# Nanobody substitutions against a DUF1801 domain-containing protein

The nanobody covered a patch of strands and loops on a DUF1801 domain-containing protein from Actinomycetota, where exposed aromatic side chains lay among serines, glycines and basic residues. All structures and binding effects here were computed, so experiments might tell a different story.

Target sequence, possibly one domain of the protein: MSSKQVTAHLAKLPQPQKSTLQELRKSILEVIPEAEEVISYGFPGYRINGKIICGFDAFKNHCSFFPHSSLVIPELEKELLNYKTSKGALQFAVDKPLPKSLVRKLIKTRMRLLAETK

Starting nanobody (VHH): EVQLLESGGGEVQPGGSLRLSCAASGFTVSDYLVSWYRQAPGKQREWVSTITDDGLTNYAESVKGRFTISRDNAKNTLYLQMSSLRAEDTAVYYCAKPKEDFGMDDEEDNLYWGQGTLVTVKP

Residues are numbered sequentially along each chain, not by an antibody scheme. At the start, target Y41 was surrounded by binder L33, S35, Y37, W47, T50 and part of CDR3. The binder's CDR2 lay across target F43 and F59 and reached the target's K87 to A89 loop. Each candidate carried one binder substitution and was compared with the incumbent, the best design up to that point.

## Candidate 1: L56->V

L56->V in CDR2 was predicted to leave binding about the same. Leucine had rested against target F59, and the shorter valine touched both F59 and F43. Elsewhere, binder D31 lost its salt bridge to target K87, so gain and loss may have cancelled. The starting design remained the incumbent.

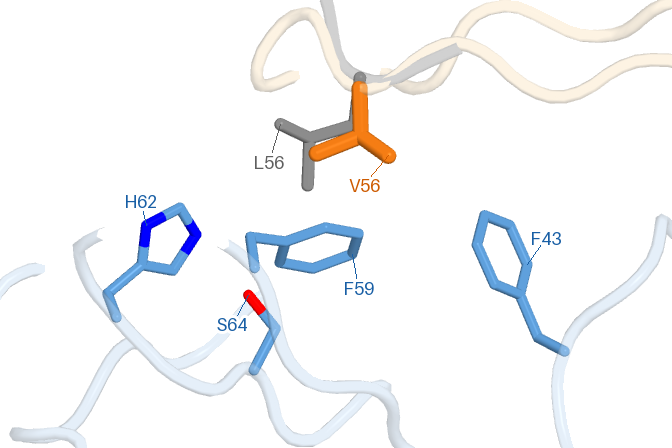
L56->V, with the old side chain in gray, the new one in orange, and target F43, F59, H62 and S64 in blue. These views use one predicted model apiece and draw its polar contacts as dashes; only those that persist from model to model count as bonds in the text.

## Candidate 2: E100->D

No appreciable change in affinity was expected from E100->D in CDR3, and it was not kept. The shorter acid gave up a salt bridge to target R110 and found no steady partner. Binder F102 also left target S70 and K87, and binder M104 left target Y41. The contacts did not explain why these losses cost so little.

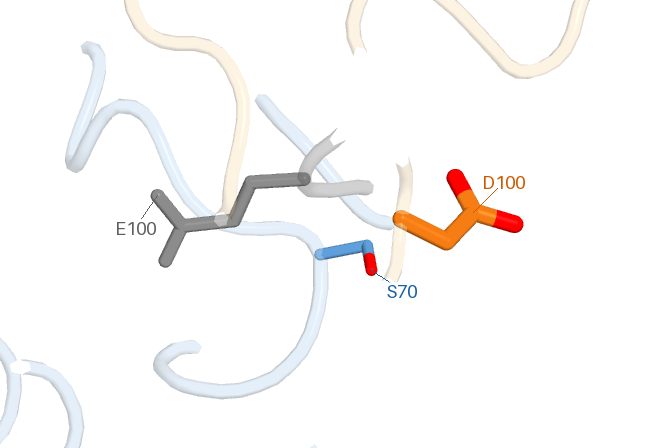
E100->D near target S70, with the old binder laid onto the new pose.

## Candidate 3: T52->L

T52->L in CDR2 was predicted to strengthen binding. Threonine had touched only target F43, whereas leucine reached F66 as well. A longer, fully nonpolar side chain probably suited these aromatic rings well enough to outweigh the lost packing of binder N58 against target G42. This candidate became the incumbent.

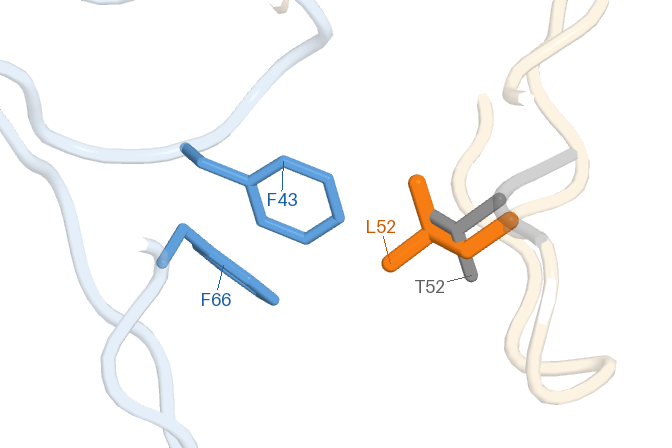
T52->L beside target F43 and F66.

## Candidate 4: L56->V

Made again with L52 in place, L56->V was expected to enhance affinity. In this background binder L56 had contacted target F59 and H62, and valine kept only F59. The same substitution had been neutral beside T52, which suggested that the larger residue at 52 changed what fitted best at 56. V56 was carried forward with L52.

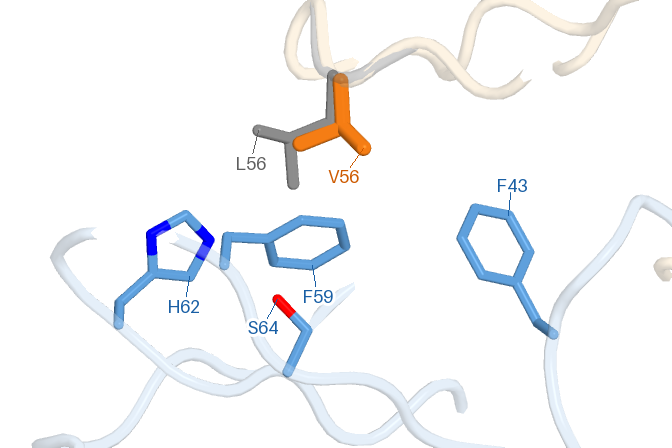
L56->V among target F43, F59, H62 and S64.

## Candidate 5: D54->L

The candidate with D54->L in CDR2 was expected to be a weaker binder and was set aside. Aspartate had hydrogen bonded to target Q91. Leucine lay against target T85, S86, A89 and Q91 but could not make that bond, and binder D53 lost its hydrogen bond to the target K87 backbone. Nonpolar contact seemed a poor trade along this largely polar stretch.

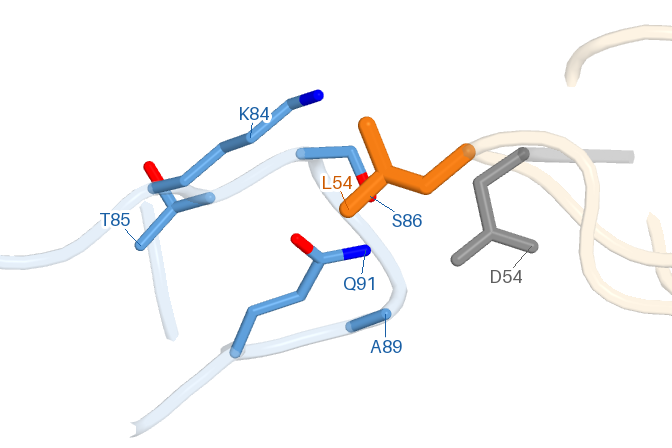
D54->L with target K84, T85, S86, A89 and Q91.

## Candidate 6: E107->S

E107->S in CDR3 was predicted to boost binding. Glutamate had only grazed target R47, and serine made no lasting target contact, so the benefit was probably indirect. Binder D105 gained contact with target I52, while binder D106 formed new hydrogen bonds to target S40 and the Y41 backbone. Binder N58 lost its bond to the target G42 backbone. Removing a charge from this very acidic loop may have let it settle closer. S107 joined L52 and V56 in the incumbent.

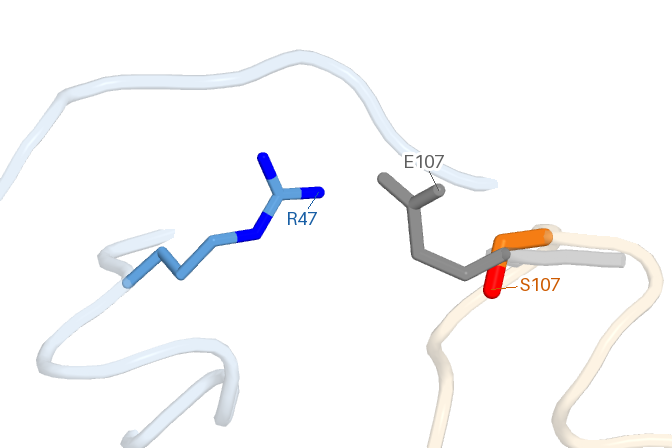
E107->S near target R47.

## Candidate 7: T50->V

Predicted binding was essentially unchanged by T50->V in CDR2, so T50 stayed. The two similarly shaped side chains both leaned on target Y41, although binder D105 lost its backbone hydrogen bond to that tyrosine. The threonine hydroxyl appeared to be dispensable.

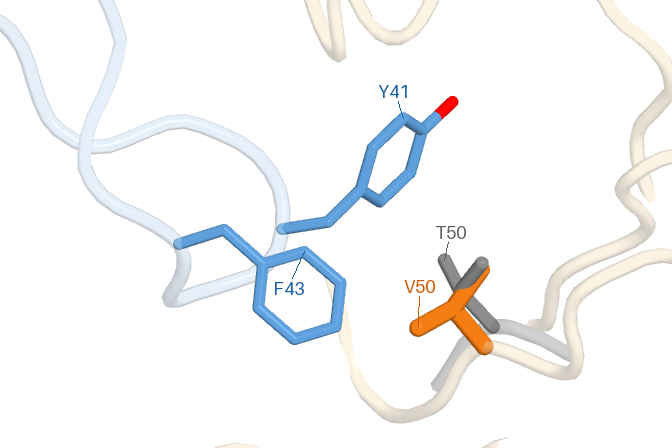
T50->V next to target Y41 and F43.

## Candidate 8: M104->L

M104->L in CDR3 was expected to reduce affinity and was dropped. Methionine had nestled among target Y41, F43, F66 and H68, with its backbone hydrogen bonded to S40 and H68. Leucine merely brushed target Y41, I52 and H68, and hydrogen bonds from binder D105 to target Y41 and from binder D106 to target S40 disappeared. Flexible, unbranched methionine probably threaded between the rings in a way that leucine could not.

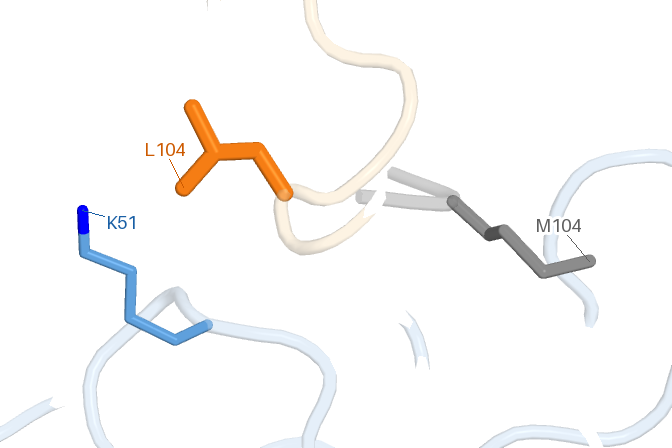
M104->L near target K51, with the old binder superimposed on the new pose.

## Candidate 9: L52->T

The reversion L52->T was predicted to weaken binding sharply. Threonine held on to target F43 but fell short of F66. New contacts from binder D54 to target A89 and from binder V56 to target F43 apparently did not compensate. This supported the idea that spanning both rings mattered, and L52 was retained.

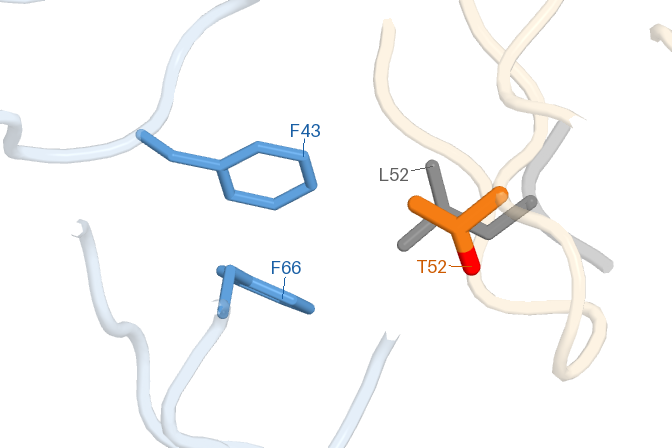
L52->T beside target F43 and F66.

## Candidate 10: N58->D

N58->D in CDR2 was expected to give a much weaker binder and was not adopted. Asparagine had touched target F43 and hydrogen bonded to the Y41 backbone. Aspartate, which lacks the amide donor, instead sat against target F59 and close to the like charge of target D57. Surrounding contacts shifted too: binder T50 swapped its packing with target Y41 for a hydrogen bond to that residue's backbone, and binder L52 left target F43. Repulsion and the missing donor were both plausible causes.

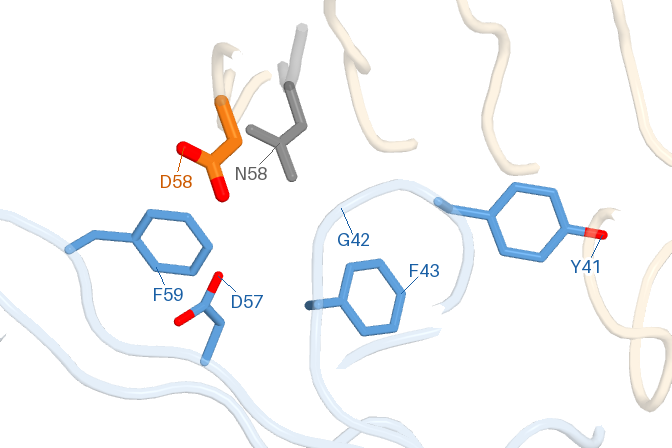
N58->D with target Y41, G42, F43, D57 and F59.

## Candidate 11: N58->P

At the same position, N58->P was predicted to diminish binding greatly. Proline kept the contact with target F43 but lost the hydrogen bond to the Y41 backbone. Both replacements of N58 lacked that bond, which pointed to its importance, although proline may also have strained the binder's own backbone. The incumbent kept N58.

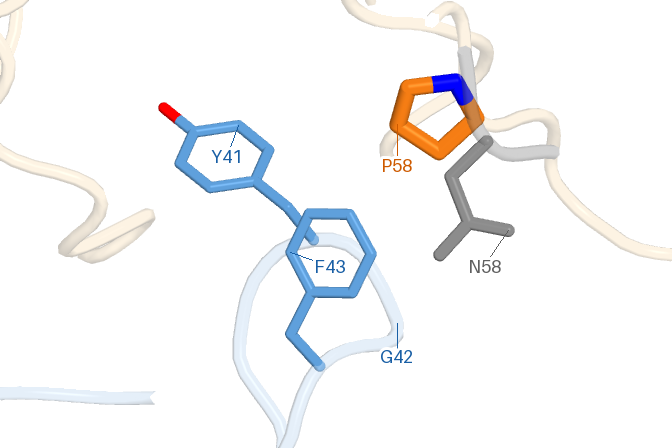
N58->P alongside target Y41, G42 and F43.

## Candidate 12: V56->L

Restoring leucine with V56->L was expected to reduce affinity. The longer side chain again reached target H62 as well as F59, and binder D54 lost its hydrogen bond to target Q91. With L52 present, extra bulk here may have nudged CDR2 out of position. The result agreed with candidate 4, and V56 stayed.

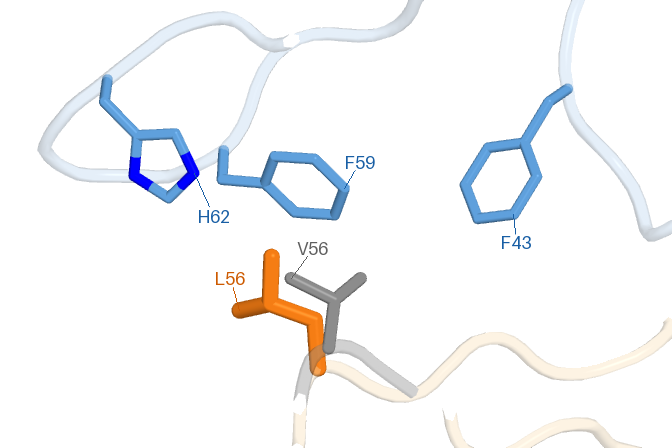
V56->L near target F43, F59 and H62.

## Candidate 13: T50->F

T50->F was predicted to weaken binding substantially and was discarded. Threonine had contacted target Y41, and phenylalanine added F43. However, binder L52 lost its own contact with F43, and binder D105 lost its backbone hydrogen bond to target Y41. Since valine had shed that same bond without penalty, crowding by the large ring was the likelier explanation.

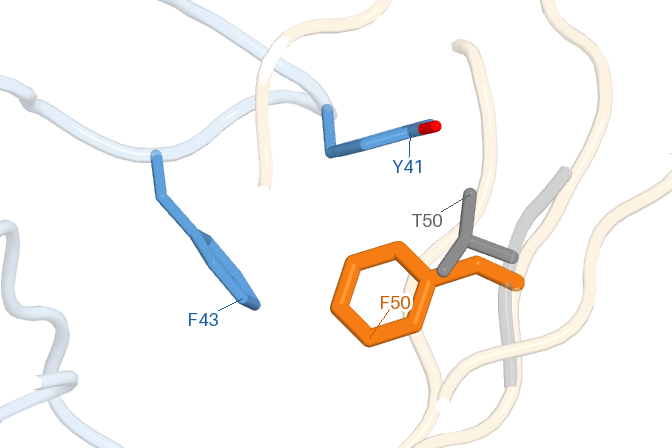
T50->F next to target Y41 and F43.

## Candidate 14: L33->M

With L33->M in CDR1, affinity was expected to stay about level, and the incumbent stood. Methionine lay against target Y41 as leucine had. Binder Y37 gained a hydrogen bond to that tyrosine while binder D105 lost its own, and binder D106 lost its bonds to target S40. Either nonpolar side chain seemed adequate here.

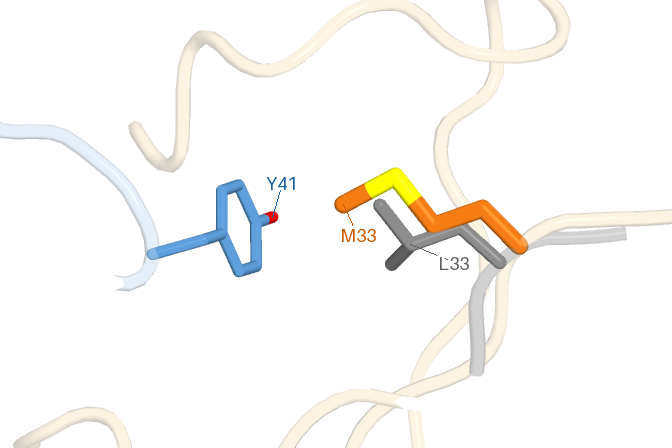
L33->M beside target Y41.

## Candidate 15: D54->W

A far weaker binder was expected from D54->W, which was not carried forward. Tryptophan exchanged the hydrogen bond to target Q91 for contacts with F66, G88 and A89. Meanwhile binder L52 lost target F66, binder Y37 lost target Y41, and binder D53 no longer bonded to target S86. As with leucine at 54, losing the polar contact probably hurt, and the bulky ring may also have displaced L52.

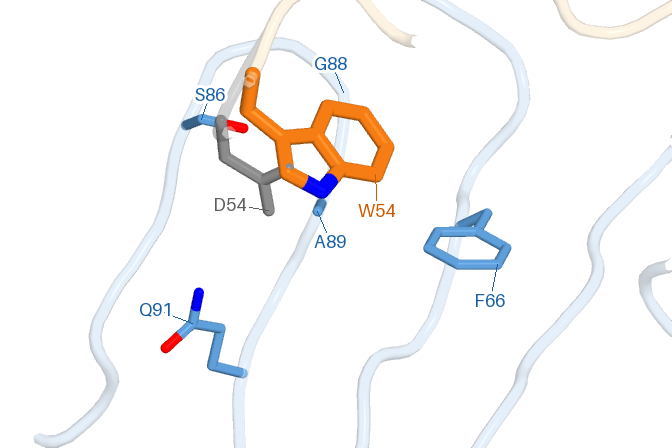
D54->W among target F66, S86, G88, A89 and Q91.

## Candidate 16: S35->K

S35->K in CDR1 was predicted to diminish binding severely, so S35 remained. Serine had scarcely reached target Y41, whereas lysine pressed against it and formed a hydrogen bond. Binder L33 and T50 both lost contact with that tyrosine, and binder D106 lost its backbone bond to target S40. A long, charged side chain probably disrupted the snug, mostly nonpolar pocket around the ring.

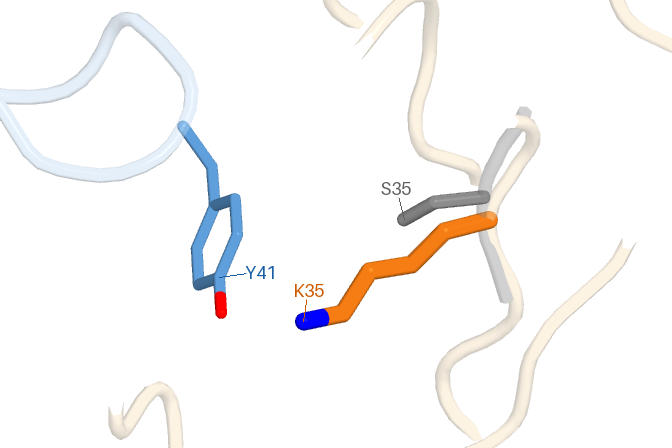
S35->K beside target Y41.

## Candidate 17: L52->W

L52->W was expected to reduce affinity and did not replace the incumbent. Tryptophan kept leucine's contacts with target F43 and F66, added H68 and hydrogen bonded to the G88 backbone. Binder F102 also gained contacts with target H68. However, binder Y37 and M104 came away from target Y41, and M104 lost its backbone bond to target S40. The ring may have intruded on space that methionine used better.

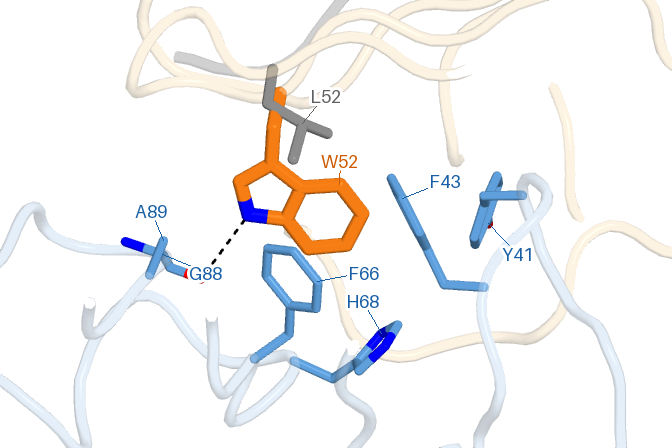
L52->W with target Y41, F43, F66, H68, G88 and A89.

## The final design: T52->L, L56->V and E107->S

The best design overall was candidate 6, which combined T52->L, L56->V and E107->S. It was expected to be a much stronger binder than the starting nanobody, and its interface was predicted with confidence.

Final sequence: EVQLLESGGGEVQPGGSLRLSCAASGFTVSDYLVSWYRQAPGKQREWVSTILDDGVTNYAESVKGRFTISRDNAKNTLYLQMSSLRAEDTAVYYCAKPKEDFGMDDSEDNLYWGQGTLVTVKP

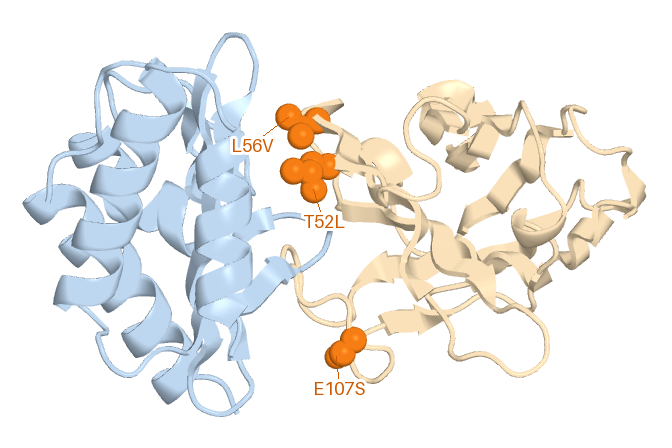
The whole final complex, with the target in pale blue, the binder in pale orange and the side chains changed from the start as orange spheres.

## What this target wants from a binder

The predictions favored a close enclosure of target Y41 by binder L33, Y37, W47 and T50, with room left by small residues at 35 and 50. Methionine at 33 and valine at 50 were tolerated. Over target F43 and F66, they favored a medium nonpolar side chain, leucine, at binder position 52 and flexible methionine at 104. Once L52 was present, compact valine at 56 was preferred against target F59.

Around this aromatic center, the predictions favored polar partners: binder N58 for the target Y41 backbone and binder D54 for target Q91. Binder D53, D105 and D106 supplied further modelled hydrogen bonds, though they were never varied. Small, neutral serine was preferred to glutamate at binder position 107, even without a steady contact of its own.

The binder changes to avoid were lysine at 35, large rings at 50, 52 or 54, threonine at 52, leucine at 54 or 104, and aspartate or proline at 58. Several of these touched more of the target while their neighbors lost contact, so the predictions favored side chains that filled their own space and left the surrounding interactions intact.